The target is an acyltransferase MbtK/IucB-like conserved domain-containing protein from Burkholderia.

Target sequence: MRFTLRGWQPGEDAARVAHWFDEPRVRDGWPGTQPGAHGTAPDADPHVTPLVGCFDGEPFAYVEAFWLKEDALAPHVGARDYDRGLRMLVGESRWRGPHCVAGWLPSVVHYLFLDDPRTEAVGCAVPAGRARVVDTLARQGFARQCRLALADAQPLWMRTLRETFFSGRHV

Starting binder sequence: MLRRERSKGDLSVQAFLLRSDEEDGIVYFLNVPIQDGDDMLVIQEQVSRDVDLDKVVEEHWRELEARH

The predicted pose of the binder on its target:
């Protein structure tokens, strides 16, 4: 089985991602603006890059990589100039779970560190009450940082560092 | 040693060999970022430690170049 990560495409992916978002578990777990809004207008959210994860060419996951300093989270997390944020959902339930995540999430993080060598950290906000997601990210090298005091929520900020990520995976 | 690459203009292929510690032992992953102008594709595949990164890059480069 081969994982691929590619750019989200409105004609191919918009309906699929919208359908995934109809599931309450997916919707309730998404920590921001609904998926797809960023890829339909160039000036709507230029700091966000929508991406699609596939197994053997079949889409299963939607990912947003974003420049943390330009994001609404910035004042809450002490964002540095080239830090990246991630938001993720697994749309196909058969691919949910920690061993499935281990098969693809490191490749996404690896890509983000390669995409801009100035990026020193990749972070993710985990909604309150998602202890299994916290454990899964921790197993992949994300460390708990702080709870964010947002208007209606207190998500846990989790982050992995370039130095830690590469030293743990160096061959 | 973990990395090979080939590029020309706005085209590039890189290949990285990464290690993952699993419950049943060490597993190796090949990560192949491909840039085709503004289009990106990242390919991941489980491989043996002995994978030939030069051959991986050359094969993907040939396919990328053939599109142009």
């Amino acid at each position: 089985m081969r994982f691929t990560l590619r750019g989200w495409q409105p004609g191919e992916d918009a309906a699929r991602v919208a359908h995934w978002f109809d599931e309450p578990r997916v919707r309730d777990g998404w920590p921001g603006t609904q998926p797809g809004a960023h890829g339909t207008a160039p000036d709507a959210d230029p700091h966000v890059t929508p991406l699609v994860g596939c197994f053997d060419g079949e889409p299963f996951a939607y990912v947003e990589a974003f420049w943390l300093k330009e994001d609404a989270l910035a004042p809450h997390v002490g964002a540095r100039d080239y830090d990246r944020g991630l938001r993720m959902l697994v749309g196909e339930s058969r691919w949910r779970g920690p061993h499935c995540v281990a098969g693809w999430l490191p490749s996404v993080v690896h890509y983000l560190f390669l995409d801009d060598p100035r990026t020193e950290a990749v972070g993710c906000a985990v909604p309150a009450g998602r202890a299994r997601v916290v454990d899964t990210l921790a197993r992949q090298g994300f460390a708990r940082q702080c709870r964010l005091a947002l208007a209606d929520a207190q998500p846990l900020w989790m982050r992995t560092l370039r130095e830690t990520f590469f030293s743990g995976r160096h061959v | 040693m973990l990395r090979r690459e080939r590029s020309k203009g706005d085209l590039s292929v890189q290949a990285f060999l990464l290690r993952s510690d699993e419950e049943d032992g060490i597993v190796y992953f090949l990560n192949v970022p491909i840039q085709d102008g503004d289009d990106m594709l990242v390919i991941q595949e489980q491989v043996s430690r002995d994978v030939d990164l030069d051959k991986v890059v050359e094969e993907h480069w040939r396919e990328l170049e053939a599109r142009h």

All structures and binding effects described here are predicted by computation, and none is measured.

With glutamate in place of the binder's Arg19, the variant is predicted to bind far worse than the starting design, which remains the incumbent. Arg19 makes a backbone-to-backbone hydrogen bond with target Arg169, whereas the variant cannot be placed reliably. Glutamate has the same backbone, so that bond alone does not explain the loss.

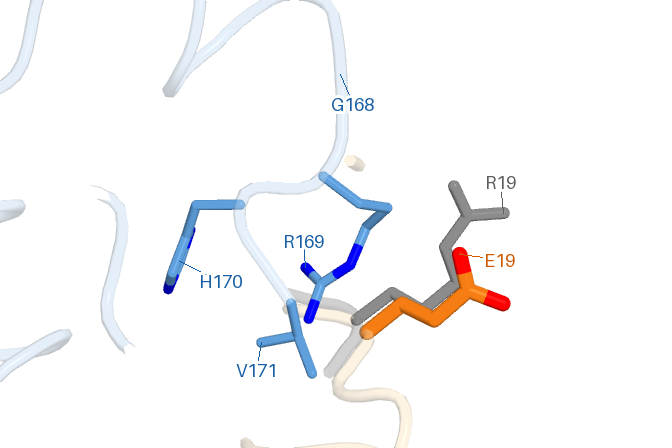
Glutamate (orange) in place of Arg19 (gray), with target Gly168, Arg169, His170 and Val171 in blue. Each close-up shows one of several predicted models, with close polar atoms joined by dashes; the text follows the consensus of the predictions, so the two can differ.

The computed outcome of leucine in place of Phe16 is a loss of binding. The phenylalanine rests against target His110 and Leu114, and with leucine the model settles on no clear arrangement. A broad, flat ring may cover this helical surface better than a branched chain.

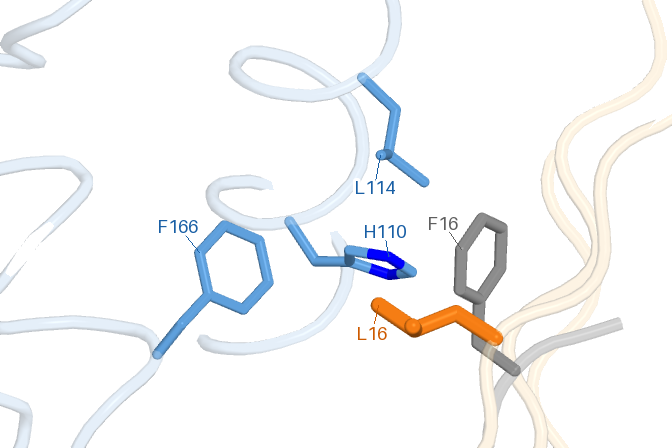
Leucine in place of Phe16, beside target His110, Leu114 and Phe166.

Consider threonine in place of Ile43, which is expected to worsen binding greatly. Isoleucine lies against target Arg2 and Thr4, while the variant has no dependable fit. Threonine keeps the branched shape that suits a strand, so the missing ingredient is probably nonpolar surface.

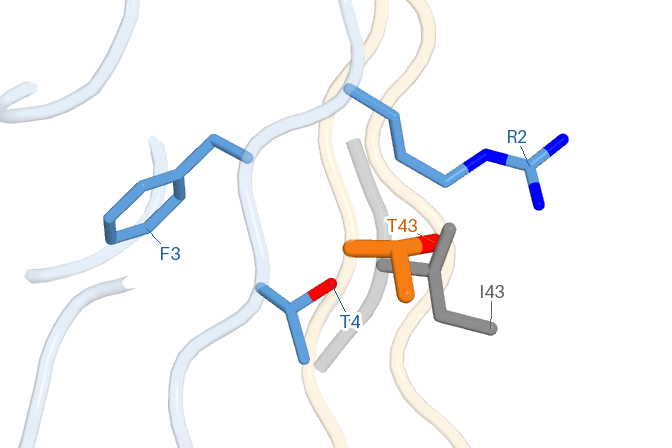
Threonine in place of Ile43, with target Arg2, Phe3 and Thr4.

Tyrosine in place of Glu45 is worth a look, because it severely impairs predicted binding. Glutamate forms a salt bridge with target Arg2, and the tyrosine variant's position is uncertain. The mutation both removes charge and adds bulk, effects that this step cannot separate.

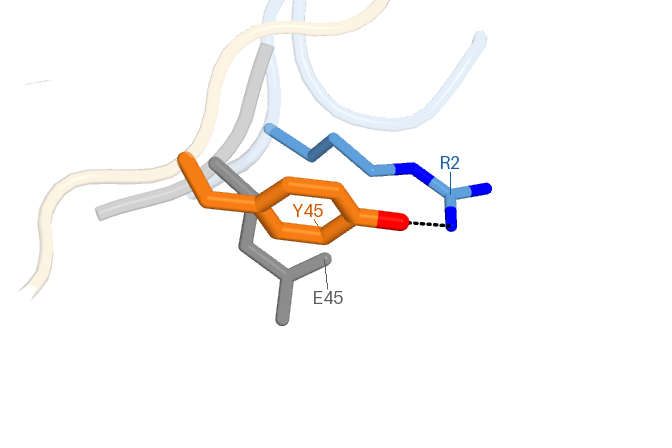
Tyrosine in place of Glu45, near target Arg2.

Isoleucine in place of Met40 probably makes no difference to binding, according to the prediction, and the incumbent stays. Methionine touches target Leu5, Arg6 and Tyr111, while isoleucine reaches only Tyr111. A nonpolar side chain of similar volume apparently serves despite its shorter reach.

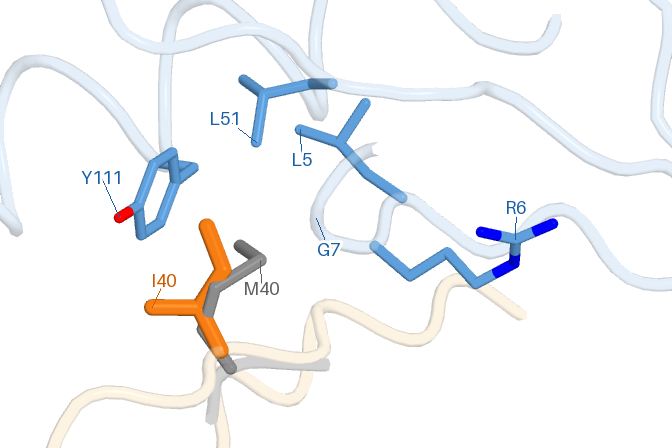
Isoleucine in place of Met40, among target Leu5, Arg6, Leu51 and Tyr111.

The variant with asparagine in place of Gln44 is modelled as a worse binder than the incumbent. Gln44 pairs its backbone with target Phe3, lies against Phe3 and Ser107, and hydrogen-bonds to Ser107 and the backbone of Gly103. Asparagine yields no trustworthy complex, perhaps because its amide, on a chain one carbon shorter, cannot reach the target helix.

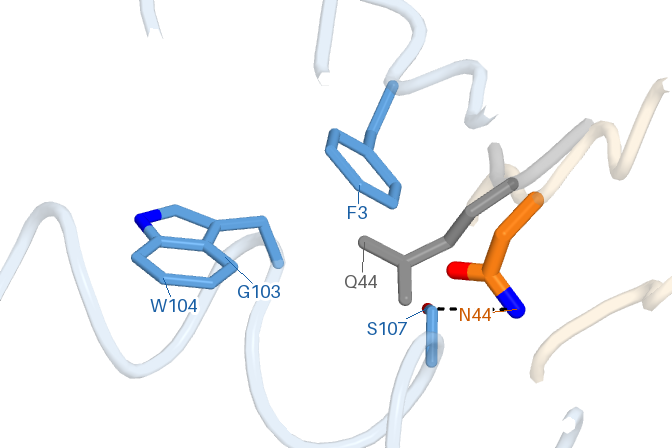
Asparagine in place of Gln44, with target Phe3, Gly103, Trp104 and Ser107.

The predicted outcome of glutamate in place of Asp21 is an improvement, and this variant becomes the incumbent. Neither residue holds a lasting contact with the target, so contacts do not explain the gain. Glutamate generally suits a strand better than aspartate and may steady the binder's own fold.

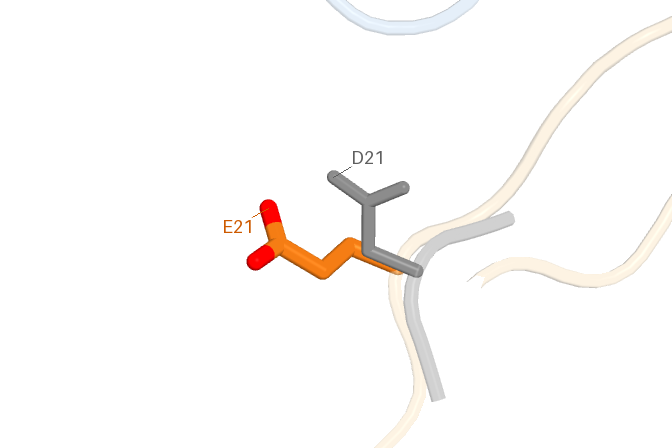
Glutamate in place of Asp21, with no target residue near enough to show.

Consider serine in place of Val42, which sharply worsens computed binding. The backbone hydrogen bond with target Leu5 survives, but the packing against target Tyr111 disappears. The binder's Asn31 and Gln44 also lose hydrogen bonds to target Ser107, although Gln44 gains one to its backbone. A small polar residue seems to leave this nonpolar patch poorly covered.

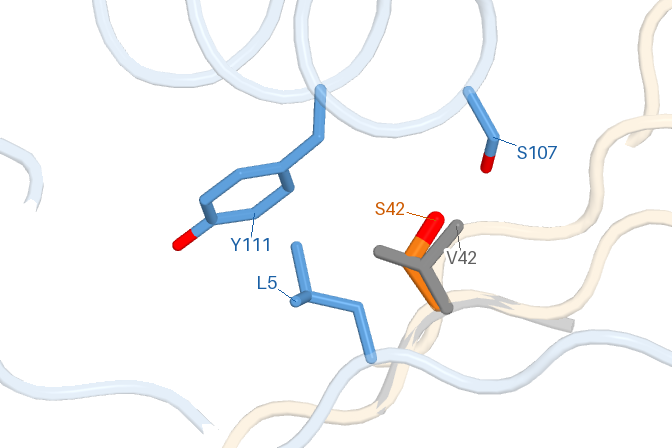
Serine in place of Val42, beside target Leu5, Ser107 and Tyr111.

Tyrosine in place of Met40 merits a look, because it is predicted to impair binding heavily. Methionine's contacts with target Leu5, Arg6 and Tyr111 give way to an ill-defined complex. A site that accepts methionine or isoleucine may be unable to accommodate a rigid ring with a polar tip.

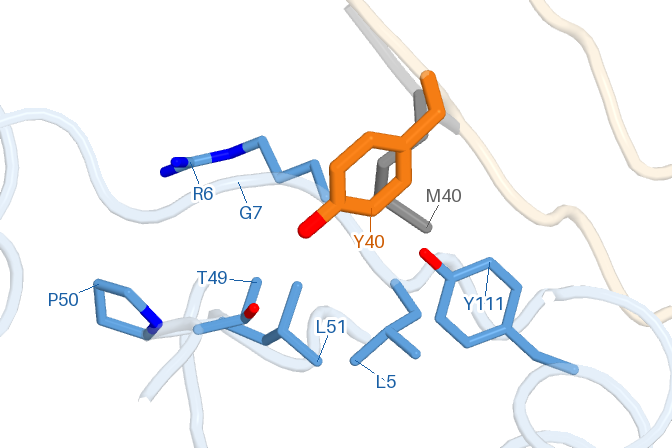
Tyrosine in place of Met40, among target Leu5, Arg6, Pro50, Leu51 and Tyr111.

Tyrosine in place of Glu23 probably impairs binding, and the computed loss is large. This loop glutamate has no persistent target contact in the incumbent, yet the variant cannot be positioned with confidence. The contacts offer no explanation, though longer-range attraction to the target could contribute.

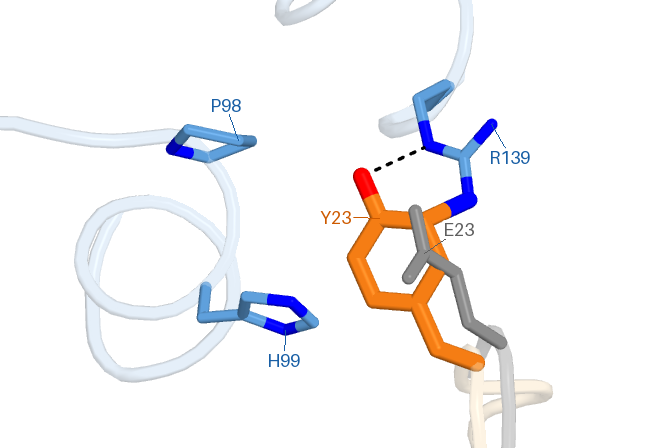
Tyrosine in place of Glu23, near target Pro98, His99 and Arg139.

With tryptophan in place of Glu45, the variant is expected to be a far worse binder than the incumbent. Where glutamate pairs with target Arg2, tryptophan gives no reliable arrangement. As with tyrosine, either the lost charge or the large ring could be responsible.

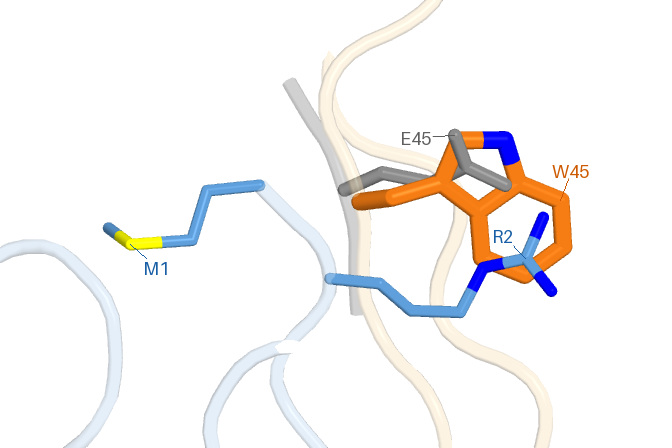
Tryptophan in place of Glu45, with target Met1 and Arg2.

The modelled outcome of phenylalanine in place of Pro33 is a large improvement in binding, and the mutation joins Glu21 in the incumbent. Proline only grazes target Leu114, whereas phenylalanine settles against His110, Tyr111 and Leu114. The ring plausibly fills a vacant patch on the helix, and removing proline may also regularize the binder's strand. The gain comes although binder Asn31 loses its bond to target Ser107 and its packing against His110, and binder Leu41 leaves target Thr4.

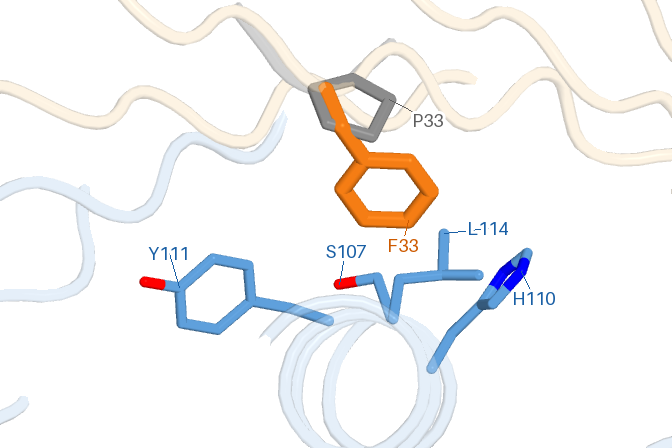
Phenylalanine in place of Pro33, beside target Ser107, His110, Tyr111 and Leu114.

Consider tryptophan in place of Ser20, which leaves predicted binding about where it is and is not kept. Serine brushes target Arg169, while tryptophan leans on both Arg169 and Gln140, and binder Asn31 and Gln44 gain hydrogen bonds to target Ser107. Covering such polar side chains may cost as much in displaced water as it returns.

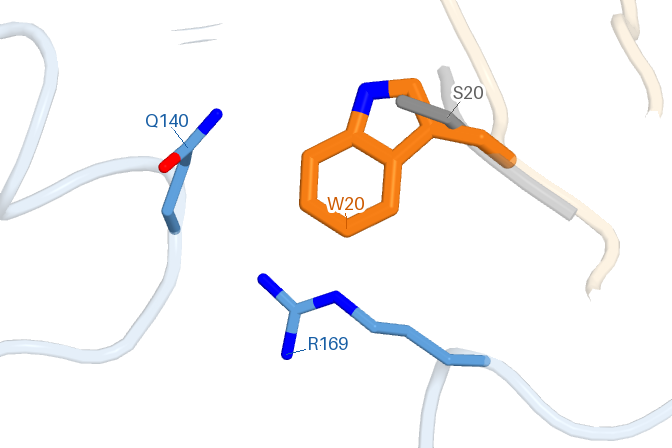
Tryptophan in place of Ser20, with target Gln140 and Arg169.

The variant with glutamate in place of Ser20 is computed to bind about as well as the incumbent, so serine stays. Glutamate turns a glancing contact with target Arg169 into packing and a salt bridge. Elsewhere, binder Met1 gains a hydrogen bond to target His170 and binder Tyr28 leaves target Val171, so gains and losses may cancel.

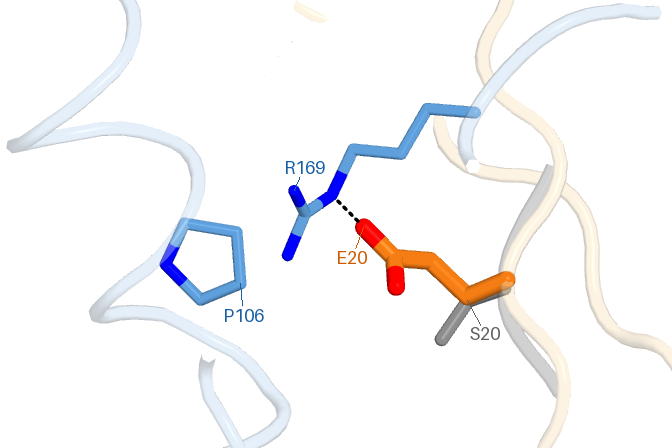
Glutamate in place of Ser20, near target Pro106 and Arg169.

The expected outcome of valine in place of Met40 is weaker binding. Methionine now spans target Leu5, Arg6, Leu51 and Tyr111, and valine retains only Tyr111. Among other shifts, the backbone bond of binder Arg19 slips from target Arg169 to His170. Isoleucine also keeps only Tyr111 but is tolerated in the starting design, so valine's smaller volume or the changed surroundings may matter.

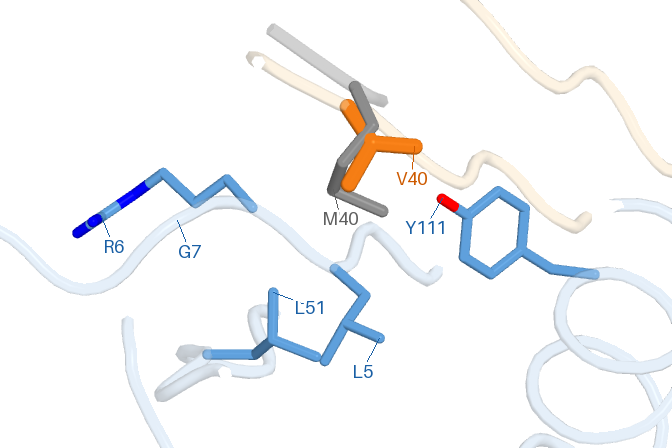
Valine in place of Met40, among target Leu5, Arg6, Leu51 and Tyr111.

Glutamine in place of Glu45 is worth a look, because it hardly moves predicted binding, and the incumbent stands. Glutamine still lies against target Arg2 without the salt bridge, and binder Asn31 regains its bond to target Serine 107. The charge thus appears dispensable, which points to bulk or shape as the trouble with tyrosine and tryptophan.

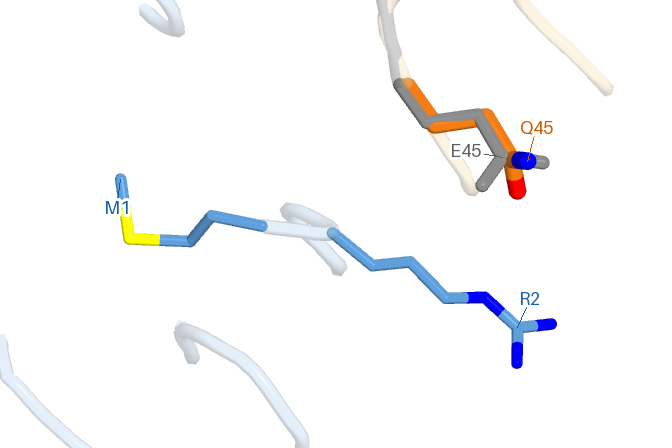
Glutamine in place of Glu45, beside target Met1 and Arg2.

Methionine in place of Val42 probably makes no difference to modelled binding and is not carried forward. It keeps the backbone bond and packing with target Leu5 and trades Tyr111 for Phe3 and Ser107, while binder Met40 loses target Leu51. Set beside serine, this step suggests that nonpolar filling matters more than any particular partner.

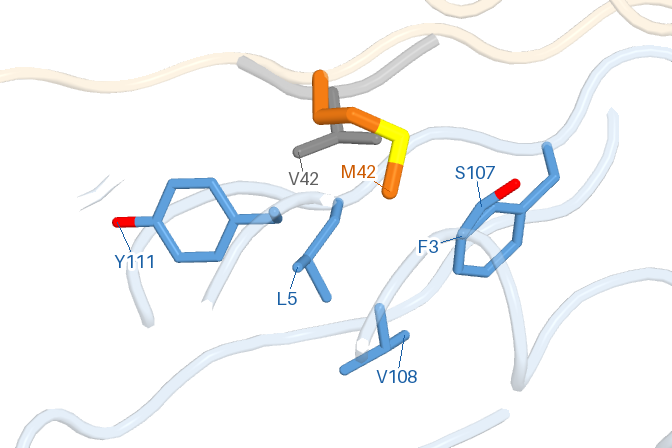
Methionine in place of Val42, with target Phe3, Leu5, Ser107 and Tyr111.

With arginine in place of Phe29, the variant is predicted to be a better binder and becomes the incumbent. Phenylalanine skims target Gly103, and arginine only skims Ala102 and Gly103, so the benefit seems indirect. Binder Glu23 gains a salt bridge with target Arg139, binder Glu22 meets target Ala102, and binder Arg19 hydrogen-bonds to the backbone of target Gly168. These may outweigh binder Leu18's departure from target His110 and Arg169.

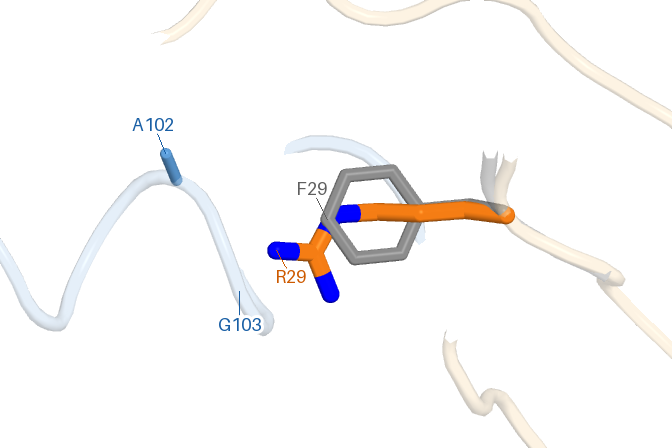
Arginine in place of Phe29, near target Ala102 and Gly103.

The best design overall carries Glu21, Arg29 and Phe33. It is predicted to bind far better than the start, through a confidently modelled interface.

Final binder sequence: MLRRERSKGDLSVQAFLLRSEEEDGIVYRLNVFIQDGDDMLVIQEQVSRDVDLDKVVEEHWRELEARH

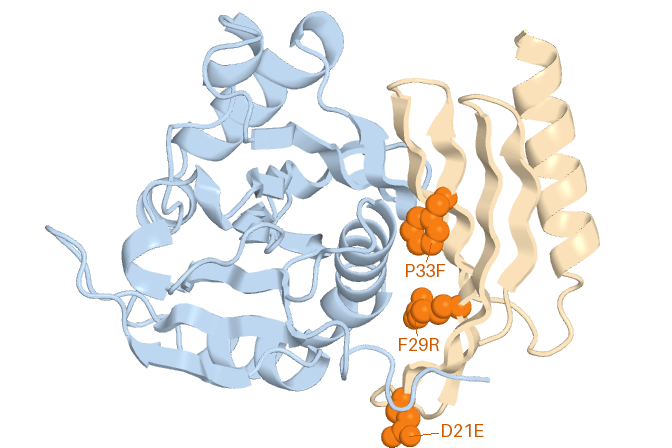
The whole final complex, with the target pale blue, the binder pale orange and the side chains that differ from the start as orange spheres.

For this target, the predictions favor a binder that pairs backbones at two places, through Val42 and Gln44 with target Leu5 and Phe3, and through Arg19 with target Arg169. On the first of these binder strands they favor methionine or isoleucine at 40, valine or methionine at 42, isoleucine at 43, the long amide of glutamine at 44, and glutamate or glutamine at 45. Phenylalanines at binder positions 16 and 33 cover the target helix around His110, Tyr111 and Leu114. Arginine is preferred to glutamate at 19, while Glu21 and Arg29 seem to help indirectly, and Glu23 ultimately reaches target His99 and Arg139.

The predictions disfavor large rings at binder positions 23, 40 and 45, small polar residues at 42 and 43, and trimming to leucine at 16, valine at 40 or asparagine at 44. Added contacts at position 20, even a salt bridge, bring no expected gain.